# Antibody side chains against a Knr4/Smi1-like protein

The target is a Knr4/Smi1-like domain-containing protein from Bacillales.

Target sequence: MDFTKLNIHEKNDNAEELEILEVEKEMGGKLPALYKMILRRMNGFLLDEGVSLYGTEDICERNSTWEVSIYAQGYIAIGDDSGGTVLLMVFEENATTVIGVDAGDMDPLNGVTIAFDIAEWIEKGCQMTY

Starting heavy and light variable domains, each numbered sequentially: VH: QVQLQQSGPELVRPGVSVKISCKGSGYTFTSGSMHWVKQSHAESLEWIGVISPKSGKTNYNQKFKDKATMTVDISSSTAYLELARLTSEDSAIYYCARRNFEPRVEDYWGQGTLVTVSS VL: DIVMTQTPKFLLVSAGDKVTITCKASQSISKSLTWYQQKPGQSPKLLIYYASKRYTGVPDRFTGSGYGTDFTFTISTVQAEDLAVYFCQQNYSKNTTFGGGTKVEIK

A model of the two together, with the target as the first chain:
Amino acid sequence: MDFTKLNIHEKNDNAEELEILEVEKEMGGKLPALYKMILRRMNGFLLDEGVSLYGTEDICERNSTWEVSIYAQGYIAIGDDSGGTVLLMVFEENATTVIGVDAGDMDPLNGVTIAFDIAEWIEKGCQMTY
Amino acid sequence: QVQLQQSGPELVRPGVSVKISCKGSGYTFTSGSMHWVKQSHAESLEWIGVISPKSGKTNYNQKFKDKATMTVDISSSTAYLELARLTSEDSAIYYCARRNFEPRVEDYWGQGTLVTVSS
Amino acid sequence: DIVMTQTPKFLLVSAGDKVTITCKASQSISKSLTWYQQKPGQSPKLLIYYASKRYTGVPDRFTGSGYGTDFTFTISTVQAEDLAVYFCQQNYSKNTTFGGGTKVEIK
């Protein structure tokens, strides 16, 4: 997985397997496999453009504070754009698609597809154009 | 160019209702949600709530739940804020604002609608 | 709700002075803090997002810093055109909230 197109402002070291397992235990489900692959290379980051990907230290609290389990049942928030857009994936191991939703409504029905494959999204520089 | 054009100033008596409009242009109206913000004086901004144009779903700040009603008309690309049973405390500038339209593009704010409640 | 406490409420300064504004959150909001500028008769304009990132076109005299509960906004050498009210806003929860604002006036 190629990260060279990312304009990284801040990043964390690779996630350990125990850290990923503790997230899955706390959230009661399997994280998307492609998202876990990203975490094993870079455990969350912030880009200069304001796009963030949550790491294992943040994702549980972020999903709780966004109230994702209430307003976007069956989804997990994996990042945001620092400007009012939250990035969701279906909370299933085989999920690949990233959708953007307004943080205020947190409604997948109003969501916009950001990328059909999160790994390709990363390799293309995390563009938010829809 | 994105533009949010709000209806003009309102001078009203206590006890009536007022309905403010916010017309969006230069973008796909259903591609994002519309926020409303109250400014009662220069140092006071309060978030009223948000409405999704696509679904009509709303989320209100609890302080405004019994005061404000947000609606949309997709065919005219217009959002509405209705304020009920006005009192002097409702005198303020009301803004519509749009967020999250592109990763590099910030908030767009309407010019504001002044509501004055006189006795 | 997350309460944002902004200080001071008012600053009267001379051109060239340094301005410092503080915003304190009632709970941790990580870096999810935005700074707005509102000039007289205008709508608010975005200056800084994610606590420290300048929005495109914002002069480098405007800076932000902080993490968790304590955030600082600075104008390094204030200019006459910086006369405005400045607001912080948390984007950490669905019910976004603003600080009480800081009015900056230039002598």

Every structure and outcome here comes from a computer prediction, not from a laboratory measurement.

## The CDR3 loops

By your best estimate, does light K94E, in CDR3, strengthen, weaken or preserve binding? It weakens it, by this prediction. Neither the start nor the variant docks reliably, so contacts cannot explain the cost of reversing the charge.

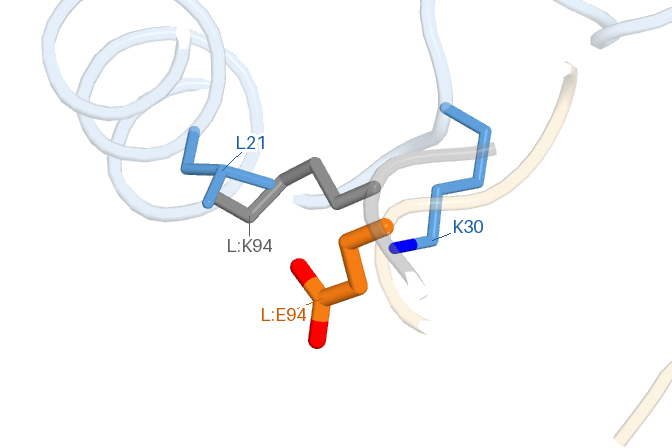
Light K94E near target L21 and K30, with the old binder laid onto the new pose; close-ups show old side chains gray, new ones orange and target residues blue. Throughout, dashed lines are the polar contacts of just the one model drawn; the text counts only contacts that most of the models share.

Does the light K94N variant bind less well than the working design, still the starting antibody? Yes, less well, as modelled. A neutral amide is no substitute for lysine, and the pose remains uncertain.

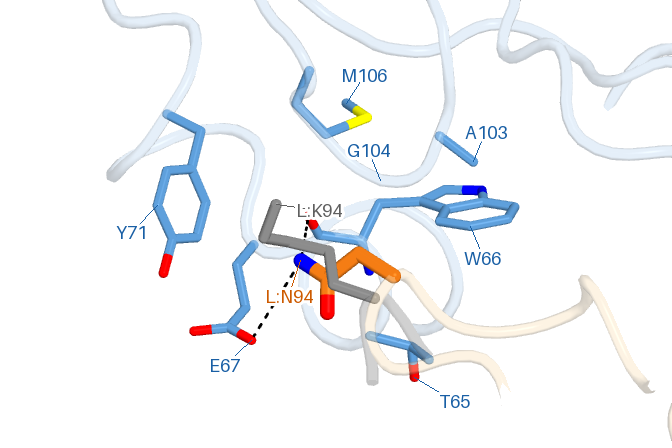
Light K94N with target W66, E67 and Y71.

What does light K94P do to the interaction? It loosens the predicted interaction. Proline removes the charge and restricts the backbone, but there is no dependable structure to interpret. Light K94 stays.

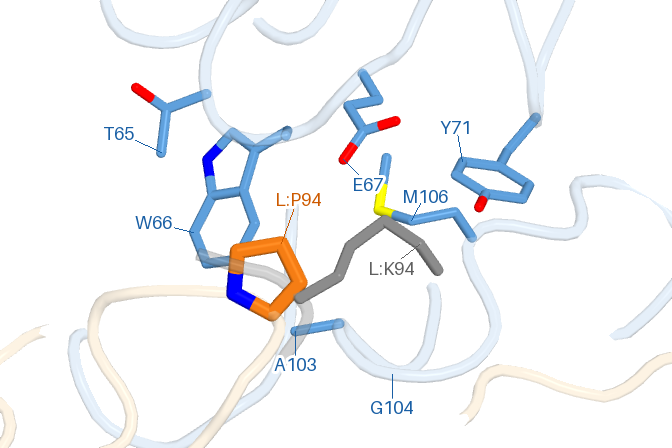
Light K94P with target W66, E67, Y71 and M106.

Does heavy F101P, in CDR3, tend to improve or spoil binding? It tends to improve it, computationally, and a credible pose emerges. The proline only grazes target V112, so the benefit may come from shaping the loop or shedding a bulky ring. This variant becomes the working design.

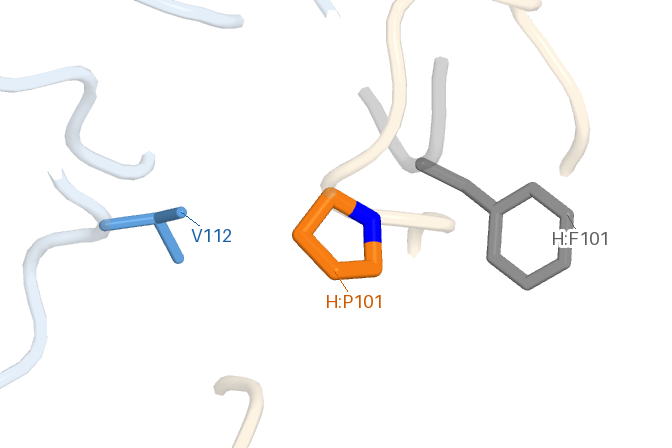
Heavy F101P beside target V112.

Would you expect light Y92L, in CDR3, to strengthen, weaken or preserve binding? It weakens it greatly, by this estimate. Tyrosine rests against target R62 and hydrogen-bonds to it through both backbone and side chain. With leucine, whose side chain cannot hydrogen-bond, the complex no longer docks reliably.

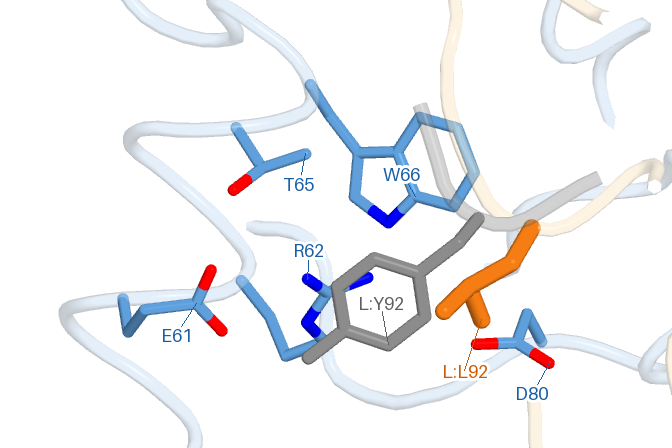
Light Y92L with target E61, R62, T65 and W66.

Does the light Y92N variant bind less well than the working design? No, about as well, in the prediction. Asparagine gives up the bonds to target R62 and merely brushes R62, T65 and W66. Elsewhere, heavy E102 gains packing on target Y130, while heavy N59 loses it on target Y71. The tyrosine's bonds thus seem dispensable, and polarity may be what this charged, helical patch requires. Light Y92 is retained.

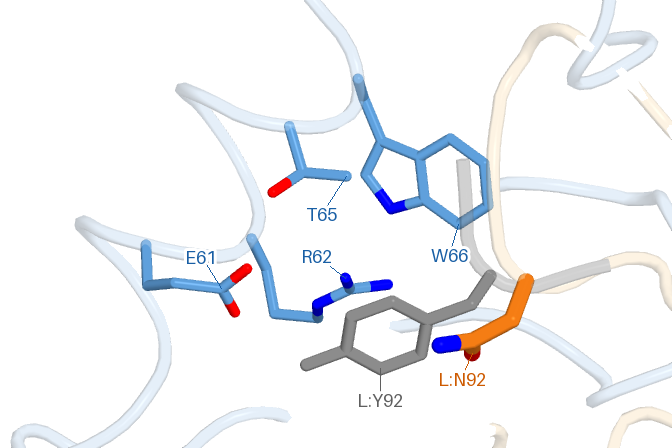
Light Y92N with target R62, T65 and W66.

## Heavy CDR1 and the light-chain loops

What does heavy H35P, in CDR1, do to the interaction? It loosens it severely, as computed. Histidine hydrogen-bonds to target D102, and with proline the pose becomes uncertain. Proline cannot supply that bond and may also distort the antibody's backbone, so the change is dropped.

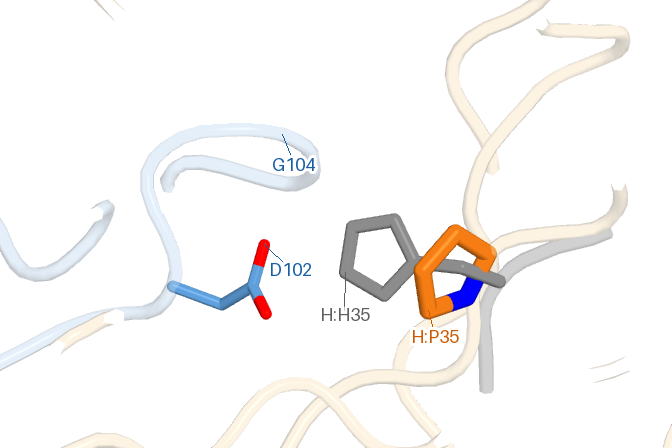
Heavy H35P near target D102 and G104, with the variant laid onto the earlier design's pose.

Does light K94S tend to improve or spoil binding? It tends to spoil it, in the model. In the working design, lysine lies against target W66, E67, Y71 and M106 and hydrogen-bonds to the backbone of G104. Serine leaves no trustworthy pose. Since glutamate, asparagine and proline also fare worse, the site probably favors a long side chain with a positive tip.

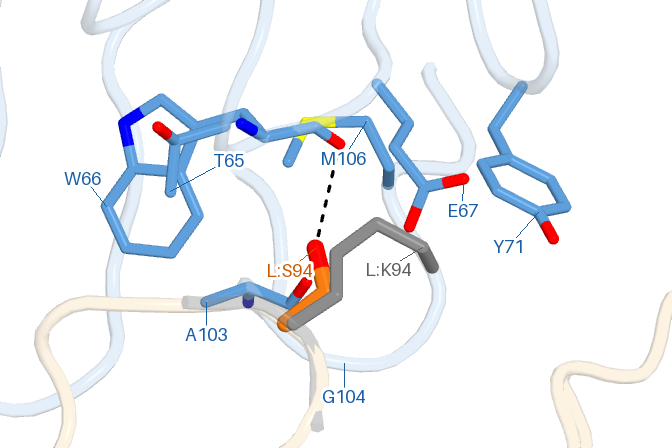
Light K94S with target W66, E67, Y71, G104 and M106.

Does light Y50V, in CDR2, strengthen, weaken or preserve binding, at your best guess? It strengthens it, by this estimate. Tyrosine packs against target L46, G50 and S82, whereas valine keeps only S82. Lost contacts do not explain a gain, though a smaller side chain may let nearby loops settle better. The valine is carried forward.

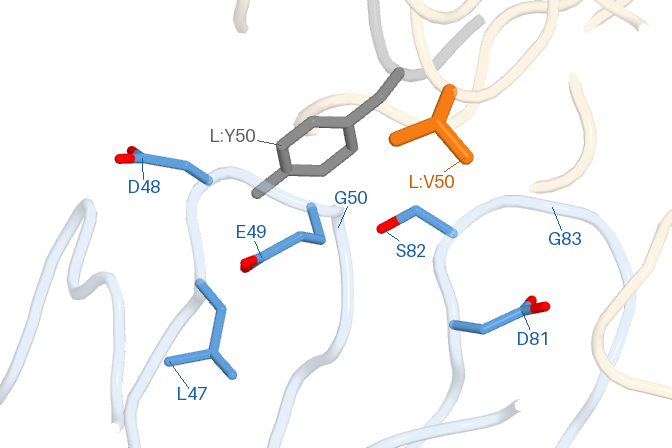
Light Y50V with target E49, G50 and S82.

## The heavy-chain loops

Does the heavy E102I variant, changed in CDR3, bind less well than the working design? No, it is predicted to bind better. Glutamate packs only on target Y130, while isoleucine also reaches V112 and T129, and light K94 gains packing on target G104. A branched hydrocarbon plausibly suits the valine and aromatic ring here, and it removes a negative charge facing an acidic target. Heavy I102 joins the working design.

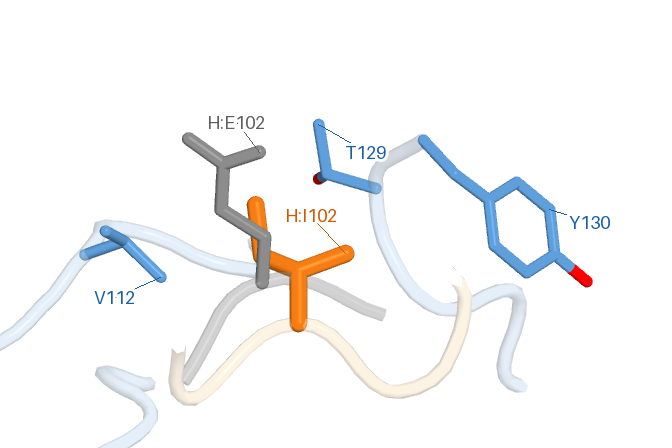
Heavy E102I with target V112, T129 and Y130.

What does heavy R104K, also in CDR3, do to the interaction? It loosens it, according to the prediction. Neither residue holds a lasting contact with the target, and heavy P103 even gains packing on target T129. The contacts leave this result unexplained, and the arginine stays.

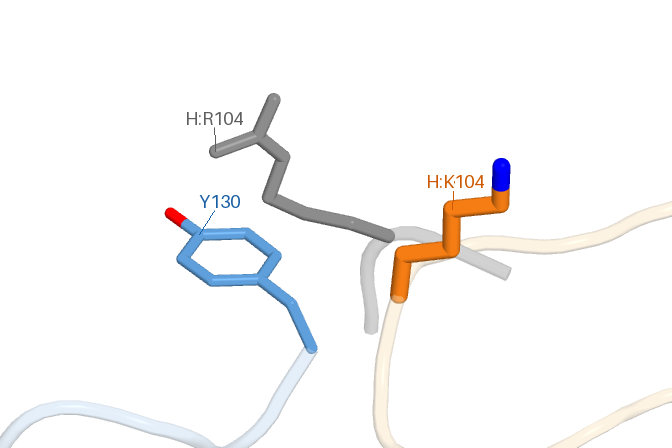
Heavy R104K near target Y130.

Does heavy T30L, in CDR1, tend to improve or spoil binding? It seems to do neither, as modelled. Both residues only skim target N110, which suggests a tolerant position at the rim. Farther off, light K53 gains a hydrogen bond to the target's D48 backbone and light Y92 gains one to target E61, while heavy I102 slips off target Y130. The threonine is kept.

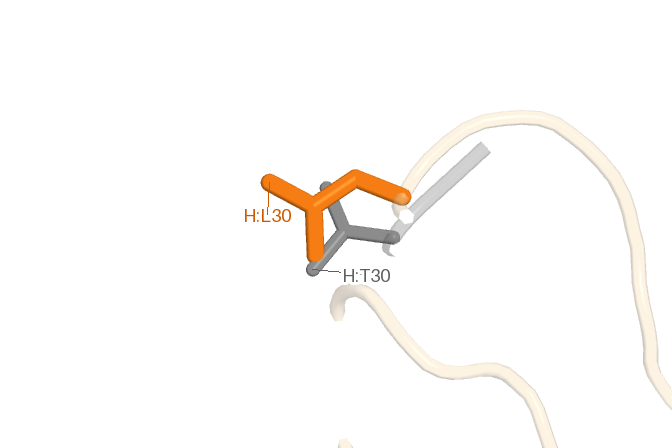
Heavy T30L, with no target residue near enough to draw.

By your estimate, does heavy P101D strengthen, weaken or preserve binding? It weakens predicted binding. By now the proline nestles against target G100 and V101, with a backbone hydrogen bond to T85. Aspartate also bonds to T85, but loses the packing and brings its negative charge close to target D81. Heavy G32 and S52 lose contacts with target N110, and heavy I102 leaves target Y130. Charge repulsion and a looser loop are plausible causes. Proline stays.

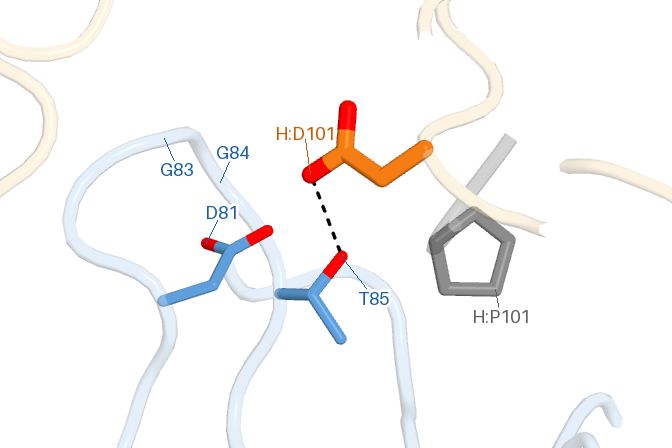
Heavy P101D with target D81 and T85, the old binder laid onto the new pose.

Does the heavy N59L variant, changed in CDR2, bind less well than the working design? Yes, far less well, in the prediction. Asparagine packs on target Y71 and hydrogen-bonds to the backbone of G104, whereas leucine hardly reaches either. Heavy G32 and S33 also lose their hydrogen bonds to target N110, and heavy S33 its packing on target D102. New packing by heavy I102 and light K94 does not compensate. The amide seems to position the heavy-chain loops, and it is retained.

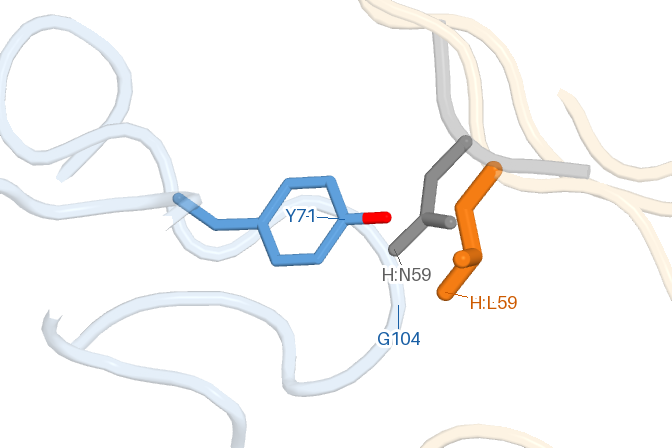
Heavy N59L with target Y71 and G104.

## Around the target's D81–G84 loop

What does heavy V105F, in CDR3, do to the interaction? It tightens the modelled interaction. Valine makes no sustained contact, but phenylalanine reaches target G83, where the absence of a side chain leaves backbone open to a flat ring. Heavy R99 also gains a salt bridge with target D102, and heavy R104 packs on target M128, so the ring may help seat the whole loop. This variant becomes the working design.

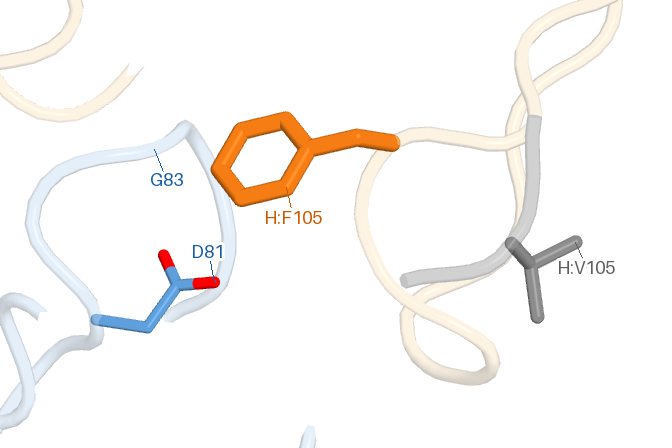
Heavy V105F with target D81 and G83, the old binder laid onto the new pose.

Does light V50Y, restoring the original residue, tend to improve or spoil binding? It tends to spoil it, by this calculation. Valine now packs on target E49, G50 and S82. Tyrosine keeps these, adds L46 and D48, and hydrogen-bonds to the L47 backbone, while light Y92 gains contacts with target E61, R62 and T65. However, heavy S52 loses its hydrogen bond to target D107, light Y67 its bond to target E10, and light K31 its packing on target L46. The larger ring may win local contacts at the expense of the overall fit. Valine stays.

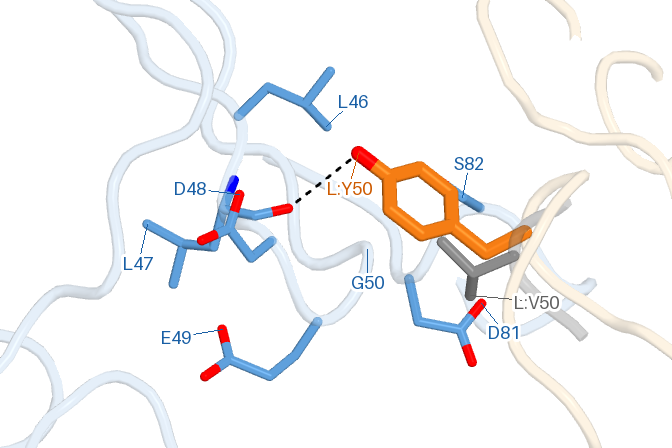
Light V50Y with target L46, L47, D48, E49, G50 and S82.

## The whole interface

The best design carries heavy F101P/E102I/V105F and light Y50V. It has a confident pose and is predicted to bind far better than the start.

Final sequences: VH: QVQLQQSGPELVRPGVSVKISCKGSGYTFTSGSMHWVKQSHAESLEWIGVISPKSGKTNYNQKFKDKATMTVDISSSTAYLELARLTSEDSAIYYCARRNPIPRFEDYWGQGTLVTVSS VL: DIVMTQTPKFLLVSAGDKVTITCKASQSISKSLTWYQQKPGQSPKLLIYVASKRYTGVPDRFTGSGYGTDFTFTISTVQAEDLAVYFCQQNYSKNTTFGGGTKVEIK

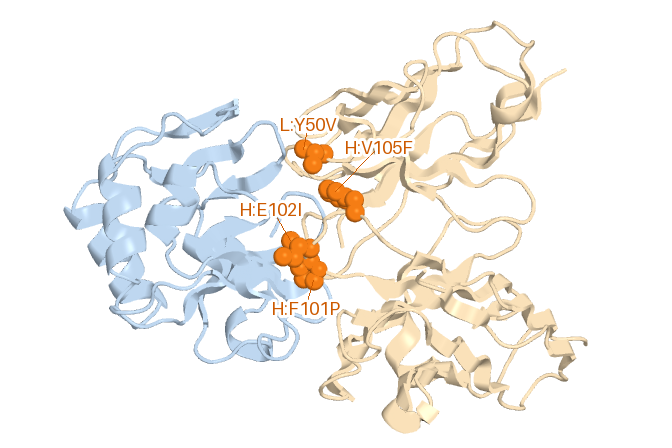
The final complex, with the target pale blue, the binder pale orange and side chains that differ from the start as orange spheres.

The predictions favor positive charges and hydrogen-bond donors facing this target's acidic loops. Heavy R99 and H35 engage target D102, heavy R104 pairs with target D81, and light K94 and K31 pair with target E67 and D48, respectively. Heavy S33, S52, S55, K57 and N59 form a polar network along the target's G104–N110 stretch. Of these, heavy H35, N59 and R104 and light K94 are tested by substitution, and the rest are supported by modelled contacts alone.

The nonpolar surfaces favor a close fit: compact proline at heavy 101 against target G100, V101 and V112; isoleucine at heavy 102 against target V112, I114, M128 and Y130; and an aromatic ring at heavy 105 over target G83. Light 50 does better with valine than with tyrosine, while light 92, beside target R62, accepts polar tyrosine or asparagine.

The predictions argue against acidic side chains at heavy 101, heavy 102 and light 94, leucine at heavy 59 or light 92, proline at heavy 35, and lysine in place of heavy R104. They also caution against bulk that adds contacts in one spot while disturbing them elsewhere.